Study questions: a three-helix binder on an Activator of Hsp90 ATPase 1 family protein

The target is an Activator of Hsp90 ATPase 1 family protein from Actinomycetes, possibly a single domain of it. Its binding site poses a mixed chemical problem. One part is crowded with acidic side chains, another offers arginines, and between them lie nonpolar and aromatic surfaces. A binder must answer each with a suitable partner, all from one small helical protein. Every structure and outcome here is a model's prediction, not a measurement, and experiments could turn out differently.

Target sequence: MTEAPTTVRLTRHVAAAPARVWRAWTDADELAAWFWPPSFGTTARVDLRVGGTYRVESTARGMAVSGDVVALEEPHRLVLTWRWDGEDDETLVTVTFAAADGGTDVVVLHERFTSEEDAANHAQGWNDCLDRLVEVGQRTA
Starting binder sequence: MKEEEIQEFIKKMKKIIKKIIKEAFKKNGDGNYSKVKEKVKEEFEKLRKEYDDLDEDEKKMLWLFLMIRFNRRFRKYKKKYERRR

Predicted complex (target, then binder):
């Protein structure tokens, strides 16, 4: 039972076209609106280019995540590094958007965790935020 | 719950996490991850009652953030403890 690197892989079907779901992830105001619970007063910045940076922040909750844009293949694939404010570890997120039967299958792959506990914790967070993304797609269907 | 109360809650939880981890690596502590995490969870539940109930979405995300900090701090103390032999 050797361990592969710890990895989170989650899929959601969103009832909106890939280009619409892409905007939900890449437009700063949209990202801020669904990523964390509404009460967090989240703000975001996105410099959407390879080598650009992004940040999603809730000052009210003392939470912020930021990183670099590693790859962009609009509207199909987004690759970002991921660092929590105040922490040294960097992980990698790949989001893919595939057209599927009336909508988009979104896959989030989050890798390079140094422990299974960190991976499991982030899986819970991704499940929560992706449920809000599904709701966004339903409102725009 | 008021924003100032949530901020105070987070500040208190950070202190509690630090204290619990530090105690787990004293000479009579066993440094067991699951037991230490369980103690942090118990304190989280106790403290949140003093600040009105958090809604479930907020509770989940605050717990996630606190656990990120807990996991990092726990590993740091564990490495430090193991080097002292």
């Amino acid at each position: 039972m050797t361990e592969a690197p710890t990895t989170v892989r989650l899929t959601r079907h969103v009832a909106a076209a890939p280009a619409r779901v892409w905007r939900a992830w890449t437009d700063a105001d949209e990202l801020a609106a669904w990523f964390w619970p509404p009460s967090f007063g989240t703000t975001a910045r996105v410099d959407l280019r390879v080598g650009g940076t992004y940040r999603v922040e809730s000052t009210a909750r003392g939470m912020a995540v930021s990183g670099d844009v590693v790859a962009l293949e609009e509207p199909h694939r987004l690759v970002l590094t991921w660092r929590w404010d105040g922490e040294d570890d960097e992980t990698l997120v790949t989001v893919t958007f595939a057209a599927a039967d009336g909508g988009t299958d979104v896959v989030v792959l989050h890798e390079r965790f140094t422990s299974e506990e960190d991976a499991a914790n982030h899986a819970q967070g991704w499940n929560d935020c992706l449920d809000r993304l599904v709701e966004v797609g339903q409102r725009t269907a | 719950m008021k924003e100032e109360e949530i901020q105070e809650f987070i500040k208190k939880m950070k202190k509690i996490i630090k204290k619990i981890i530090k105690e787990a690596f004293k000479k009579n502590g066993d440094g067991n991850y699951s037991k230490v995490k369980e103690k942090v969870k118990e304190e989280f539940e106790k403290l949140r009652k003093e600040y009105d109930d958090l809604d479930e979405d907020e509770k989940k995300m605050l717990w996630l953030f606190l656990m990120i900090r807990f996991n990092r701090r726990f590993r740091k103390y564990k490495k430090k403890y193991e080097r002292r032999r």

The starting binder, the first baseline, leans on its helix 3. There Glu58 faces target Arg61, Met61 and Phe65 cover nonpolar surface, and Arg69, Arg72 and Arg75 meet target acids. Helix 1 adds contacts around target Arg61. Each step below changes the current baseline.

Q: Step 1 is E58D + M67H + R69K, all in helix 3. Glu58 hydrogen-bonds to target Ser39, packs against Phe40 and forms a salt bridge with Arg61; Met67 only grazes target Asn121; Arg69 pairs with target Glu87. Briefly: these changes and binding?
A: Impairs it, by prediction, so the baseline stays. The model gives no reliable placement for the new side chains, so the contacts cannot say which change is responsible. Asp58 and Lys69 both keep the original charge, so charge alone does not explain the result.

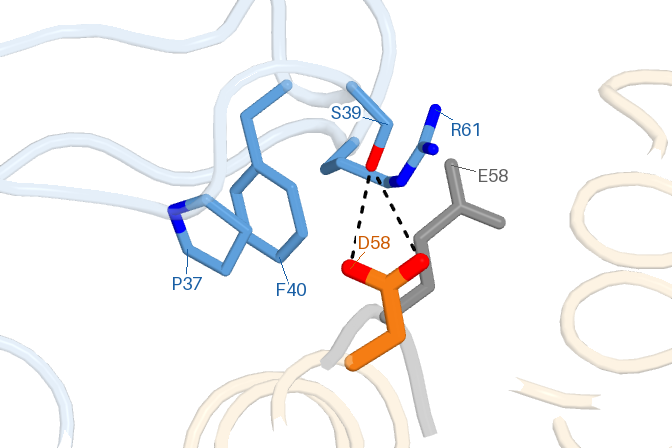
Close-up of E58D with target Pro37, Ser39, Phe40 and Arg61; the old side chain is gray, the new one orange and the target blue. These views use one predicted model apiece and draw its polar contacts as dashes; only those that persist from model to model count as bonds in the text.

Q: Step 2 is E58L + M61W + R69N. Glu58 has the contacts just described, Met61 packs against target Pro37 and Phe40, and Arg69 pairs with Glu87. If these changes were made, would binding to the target suffer?
A: No, it is predicted to hold about steady, and the baseline stays. Leu58 keeps contact with target Phe40 and Arg61 but loses the salt bridge. Trp61 spreads over Trp36, Pro37, Phe40 and Met63 and hydrogen-bonds to Asp128, while Asn69 hardly reaches Glu87. The large aromatic surface may offset the lost charge pairs.

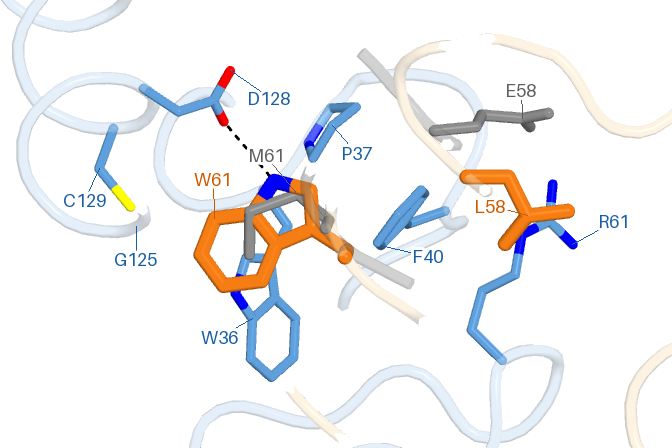
Close-up of M61W + E58L with target Trp36, Pro37, Phe40, Arg61, Gly125, Asp128 and Cys129.

Q: Step 3 is E58P + M61S + R75Y. Glu58 and Met61 touch the target as before; Arg75, further along helix 3, forms salt bridges with target Asp89 and Asp118 and a hydrogen bond to Ser115. Do these changes give the target a stronger partner than the baseline?
A: No, a much weaker one is predicted, and the baseline stays. No trustworthy pose emerges, so new contacts cannot be read. Proline fits poorly inside a helix and may contribute, but the three changes are not separated.

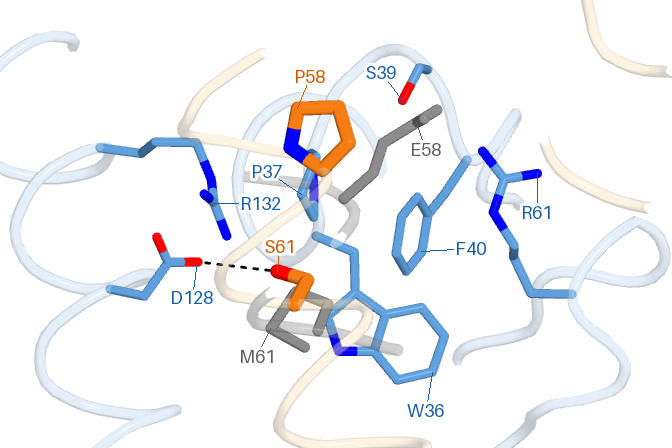
Close-up of M61S + E58P with target Trp36, Pro37, Ser39, Phe40, Arg61, Asp128 and Arg132.

Q: Step 4 is D57Y + N71K + R72Y, again in helix 3. Asp57 scarcely meets target Pro37, Asn71 packs against Glu117 and hydrogen-bonds to Asp118, and Arg72 forms salt bridges with Glu87 and Asp89. Does this make a better binder?
A: No, a worse one, the model predicts, and the baseline stays. The new side chains have no dependable placement. Tyr72 cannot supply the positive charge that Arg72 offered two target acids, which is one possible reason among three joint changes.

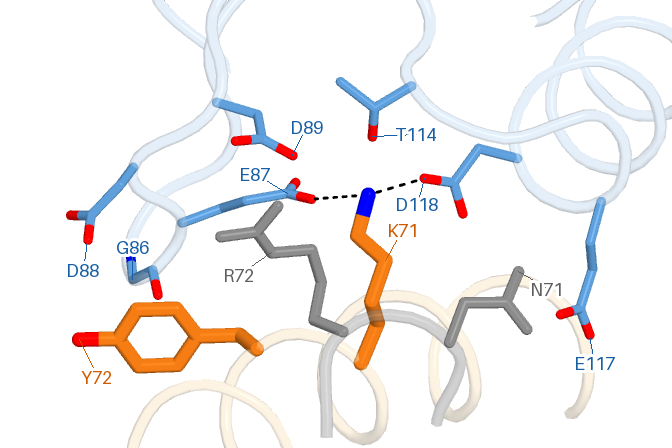
Close-up of R72Y + N71K with target Gly86, Glu87, Asp88, Asp89, Thr114, Glu117 and Asp118.

Q: Step 5 is D57E + R69K + N71E. The old residues are Asp57, near target Pro37; Arg69, paired with Glu87; and Asn71, beside Glu117 and Asp118. Do these changes make the binder stickier to the target?
A: Yes, much stickier, by prediction, and all three changes are carried forward as the new baseline. Glu57 packs on target Pro37 and pairs with Arg132, though it lies close to Asp128, a like charge. Lys69 keeps the link to Glu87. Glu71 hydrogen-bonds to Ser115 despite sitting near acidic Asp118. Elsewhere, binder Lys76 gains a salt bridge with Glu87. The new charge pairs may help, but no single change can be credited.

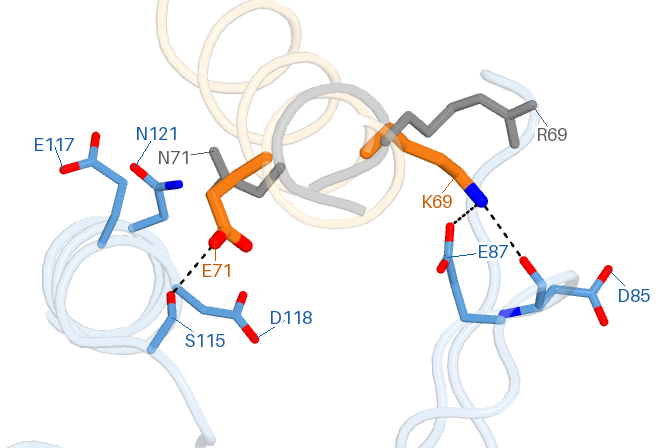
Close-up of N71E + R69K with target Asp85, Glu87, Ser115, Glu117, Asp118 and Asn121.

Q: Step 6 is Y33F alone, in helix 2, where Tyr33 packs against target Glu117. Briefly: Y33F and binding?
A: No real effect is predicted, and the baseline stays. Phe33 packs against the same glutamate, though binder Gln7 loses its packing on target Ala60. The ring is kept and only the hydroxyl goes, which suggests the hydroxyl matters little here.

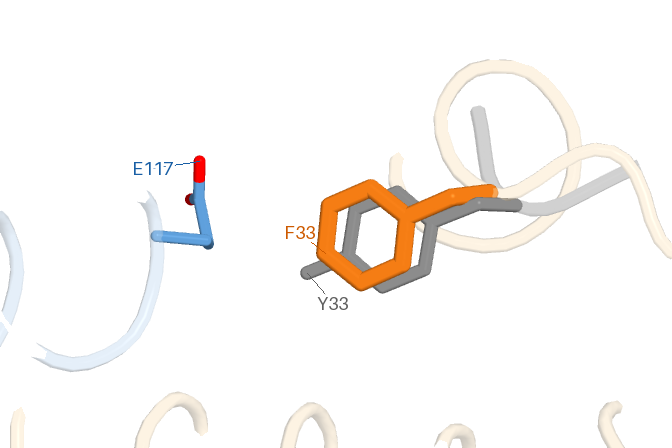
Close-up of Y33F with target Glu117.

Q: Step 7 is E58G + E71R + K76R in helix 3. Glu58 holds target Ser39, Phe40 and Arg61; Glu71 hydrogen-bonds to Ser115 and packs on Glu117 and Asp118; Lys76 pairs with Glu87 and Asp89. If these changes were made, would binding suffer?
A: Yes, severely, the model predicts, and the baseline stays. Gly58 keeps only faint contact with the target. Arg71 does pair with Glu87, Asp89 and Asp118, but Arg76 finds no lasting partner. The whole pose shifts, and Glu57 loses Arg132. Glycine has no side chain to replace Glu58's contacts, a likely part of the loss.

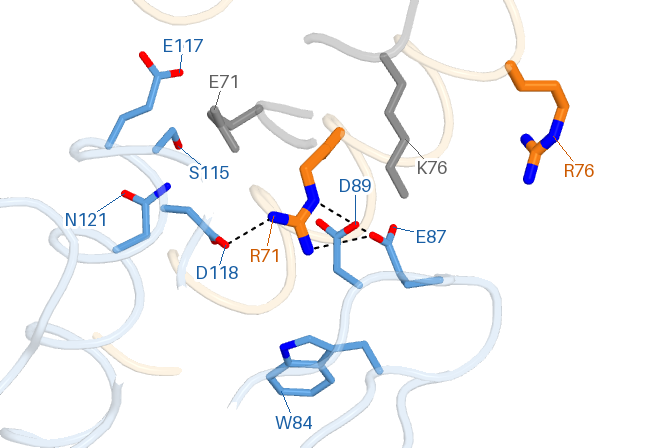
Close-up of E71R + K76R with target Trp84, Glu87, Asp89, Ser115, Glu117, Asp118 and Asn121.

Q: Step 8 is M61T + E71D + R72K. Met61 packs on target Pro37, Phe40 and Asp128; Glu71 hydrogen-bonds to Ser115; Arg72 pairs with Asp89 and Asp118. Is the result a stronger partner than the baseline?
A: No, a roughly equivalent one is predicted, and the baseline stays. Thr61 still covers Pro37 and Phe40, Asp71 keeps the bond to Ser115, and Lys72 keeps both salt bridges. Binder Lys60 gains target Asp128 while Lys76 loses Glu87. Conserved charge at 71 and 72 may explain the tolerance.

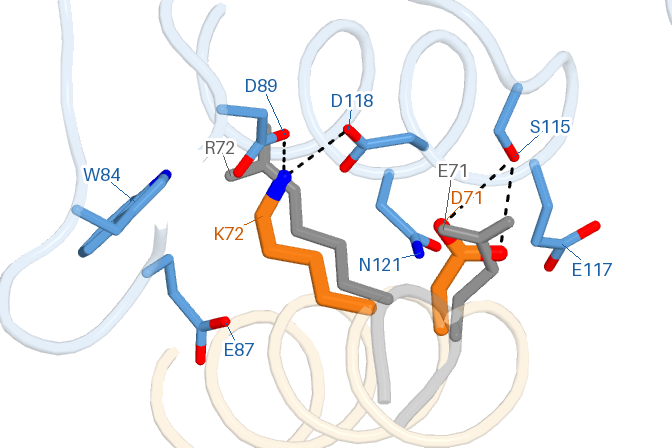
Close-up of R72K + E71D with target Trp84, Glu87, Asp89, Ser115, Glu117, Asp118 and Asn121.

Q: Step 9 is L62V + L64M + E71P, all in helix 3. Leu62 packs on target Phe40 and Arg61, Leu64 on Gln124, and Glu71 bonds to Ser115. Does this make a better binder?
A: No, a far worse one, by prediction, and the baseline stays. The model finds no convincing pose to interpret. Proline's poor fit within a helix is again a plausible factor, unproven because the changes came together.

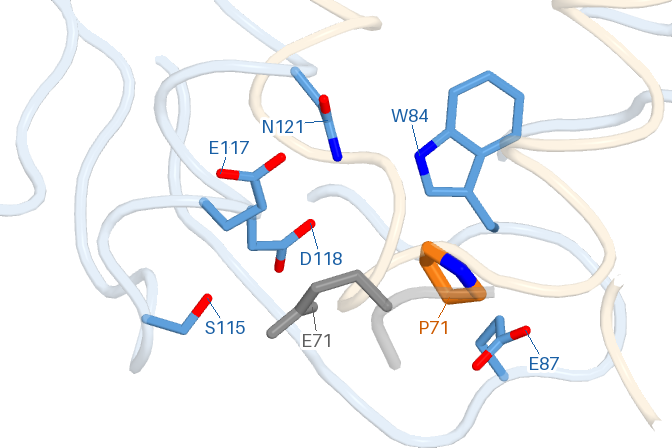
Close-up of E71P, laid onto the earlier design's pose, with target Trp84, Glu87, Ser115, Glu117, Asp118 and Asn121.

Q: Step 10 is E71V alone. Glu71 hydrogen-bonds to target Ser115 and packs on Glu117 and Asp118. Does the change make the binder stickier?
A: No, less sticky, the model predicts, and the baseline stays. Val71 still packs on Glu117 and Asp118 but loses Ser115, and binder Arg75 loses its salt bridge with Asp118. A nonpolar side chain cannot hydrogen-bond in this polar setting, which probably costs affinity.

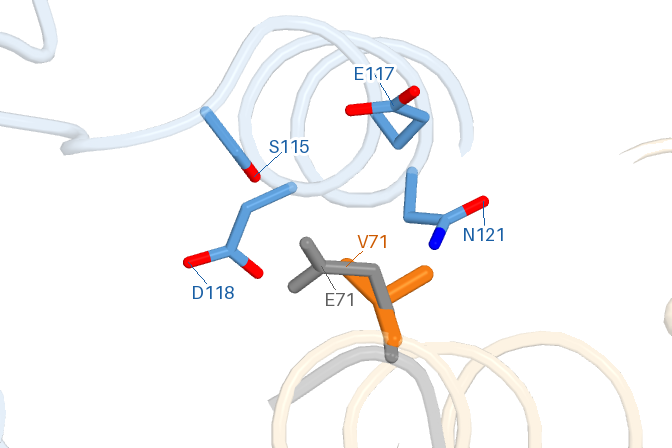
Close-up of E71V with target Ser115, Glu117, Asp118 and Asn121.

Q: Step 11 is K37E + R72K + R75K. Lys37, in helix 2, pairs with target Glu117; Arg72 and Arg75, in helix 3, both pair with Asp89 and Asp118, and Arg75 also hydrogen-bonds to Thr114. Briefly: these changes and binding?
A: Impairs it, by prediction, and the baseline stays. Glu37 has no stable target contact, Lys72 keeps its two salt bridges, and Lys75 merely brushes Ser115. Putting a negative charge where Lys37 met a glutamate is a likely drawback, though the changes are not separated.

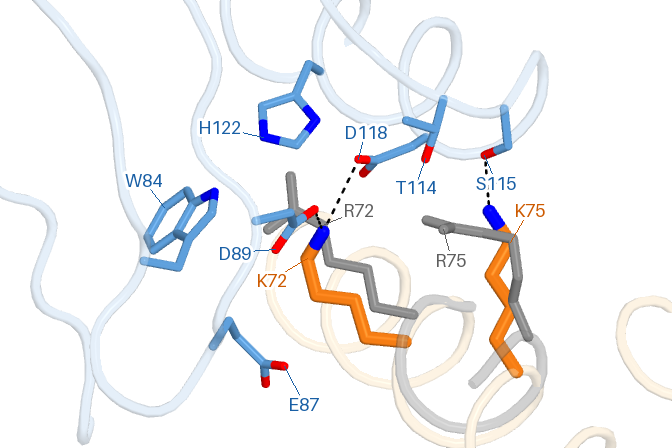
Close-up of R72K + R75K with target Trp84, Glu87, Asp89, Thr114, Ser115, Asp118 and His122.

Q: Step 12 is K14H + E58D + E71S. Lys14, in helix 1, just brushes target Gly62; Glu58 holds Ser39, Phe40 and Arg61; Glu71 bonds to Ser115. Would binding suffer?
A: No, it is predicted to stay about level, and so does the baseline. His14 makes no steady contact, Asp58 keeps all three of Glu58's partners, and Ser71 hydrogen-bonds to target Asn121 instead. Arg75 loses Asp118. Keeping the acid at 58 and a polar group at 71 may be enough.

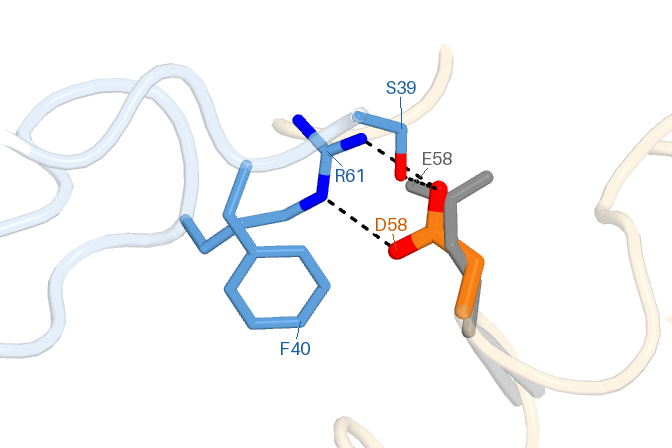
Close-up of E58D with target Ser39, Phe40 and Arg61.

Q: Step 13 is E3L alone, in helix 1, where Glu3 forms a salt bridge with target Arg61. Is the changed design a stronger partner than the baseline?
A: No, about an equal one is predicted, and the baseline stays. Leu3 packs on target Ala60 instead. This nonpolar contact may make up for the lost charge pair.

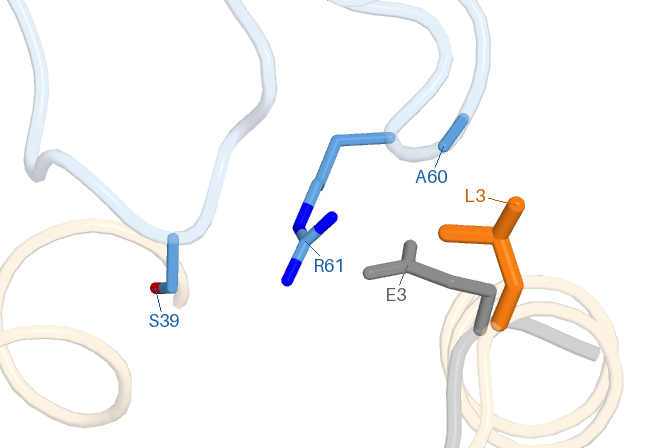
Close-up of E3L with target Ser39, Ala60 and Arg61.

Q: Step 14 is I10W alone, also in helix 1, where Ile10 packs on target Arg61. Does it make a better binder?
A: No, the model predicts little difference, and the baseline stays. Trp10 hydrogen-bonds to the backbone of Arg61. Binder Arg73 gains Glu87, but Glu3 loses its salt bridge with Arg61 and Leu62 its packing on Phe40. Gains and losses may roughly cancel.

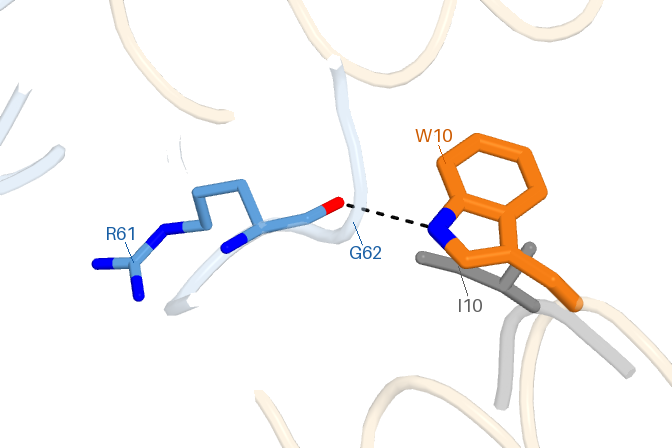
Close-up of I10W with target Arg61 and Gly62, the old binder laid onto the new pose.

Q: Step 15 is I10L + L64F + F65Y. Ile10 packs on target Arg61, Leu64 on Gln124, and Phe65 on Gly62, Met63 and Trp84. Do these changes make the binder stickier?
A: No, about equally sticky, by prediction, and the baseline stays. Leu10 still packs on Arg61, Phe64 reaches Gln124, Gly125 and Asp128, and Tyr65 keeps Met63 and Trp84 while hydrogen-bonding to the backbone of Gly62. Similar nonpolar character throughout may explain the small effect.

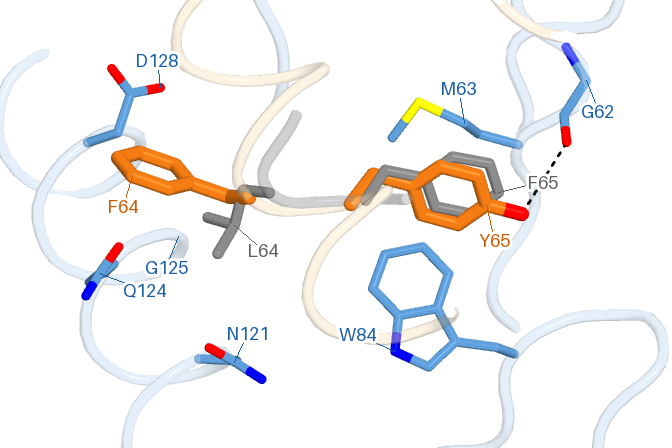
Close-up of F65Y + L64F with target Gly62, Met63, Trp84, Asn121, Gln124, Gly125 and Asp128.

Q: Step 16 is M61V alone, in helix 3, where Met61 packs on target Pro37, Phe40 and Asp128. Briefly: M61V and binding?
A: Improves it, by prediction, and the change is carried forward. Val61 keeps Pro37 and Phe40 but no longer packs on Asp128, and binder Gln7 now hydrogen-bonds to the backbone of Ala60. A compact nonpolar side chain may suit this spot, but such small contact differences do not fully explain the gain.

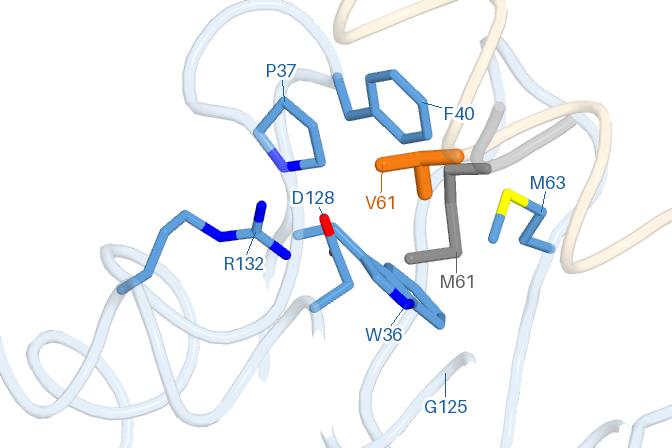
Close-up of M61V with target Trp36, Pro37, Phe40, Met63, Gly125, Asp128 and Arg132.

The best design overall is therefore the starting binder with D57E + M61V + R69K + N71E, predicted to bind far better than the start.

Final binder sequence: MKEEEIQEFIKKMKKIIKKIIKEAFKKNGDGNYSKVKEKVKEEFEKLRKEYDDLDEEEKKVLWLFLMIKFERRFRKYKKKYERRR

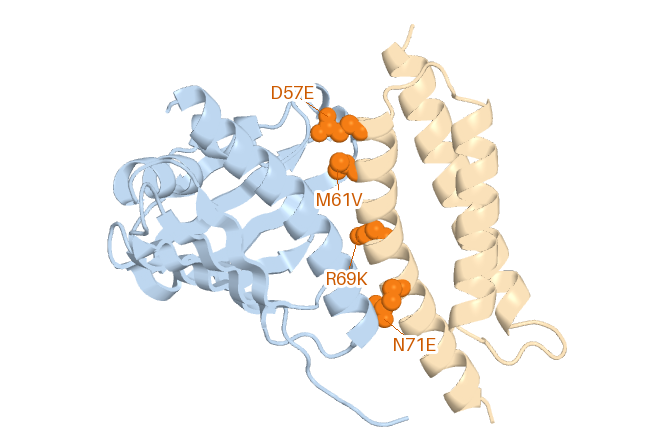
The whole final complex, with the target pale blue, the binder pale orange and the side chains that differ from the start shown as orange spheres.

What does this target want from a binder? The predictions favor a helix 3 that matches each patch in turn. Near target Arg61 and Arg132, they favor acids at 58 and 57; Asp58 has a mixed record, and glycine or proline at 58 appears only in badly failing combinations. Over Pro37 and Phe40, they favor a nonpolar residue at 61, with valine best supported; threonine and tryptophan hold level in combinations, while serine appears only in a failing one. Phe65 and Ile68 cover Trp84, and position 65 accepts tyrosine in a combination. Facing the target's acids, positive charge suits 37, 69, 72, 75 and 76, though lysine at 75 and arginine at 76 occur only in losing combinations. Position 71 favors glutamate, with aspartate or serine tolerated in combinations and valine worse on its own. Positions 3, 10 and 33 are forgiving in the single changes tried. The predictions advise against proline within helix 3 and, more tentatively, against negative charge at 37.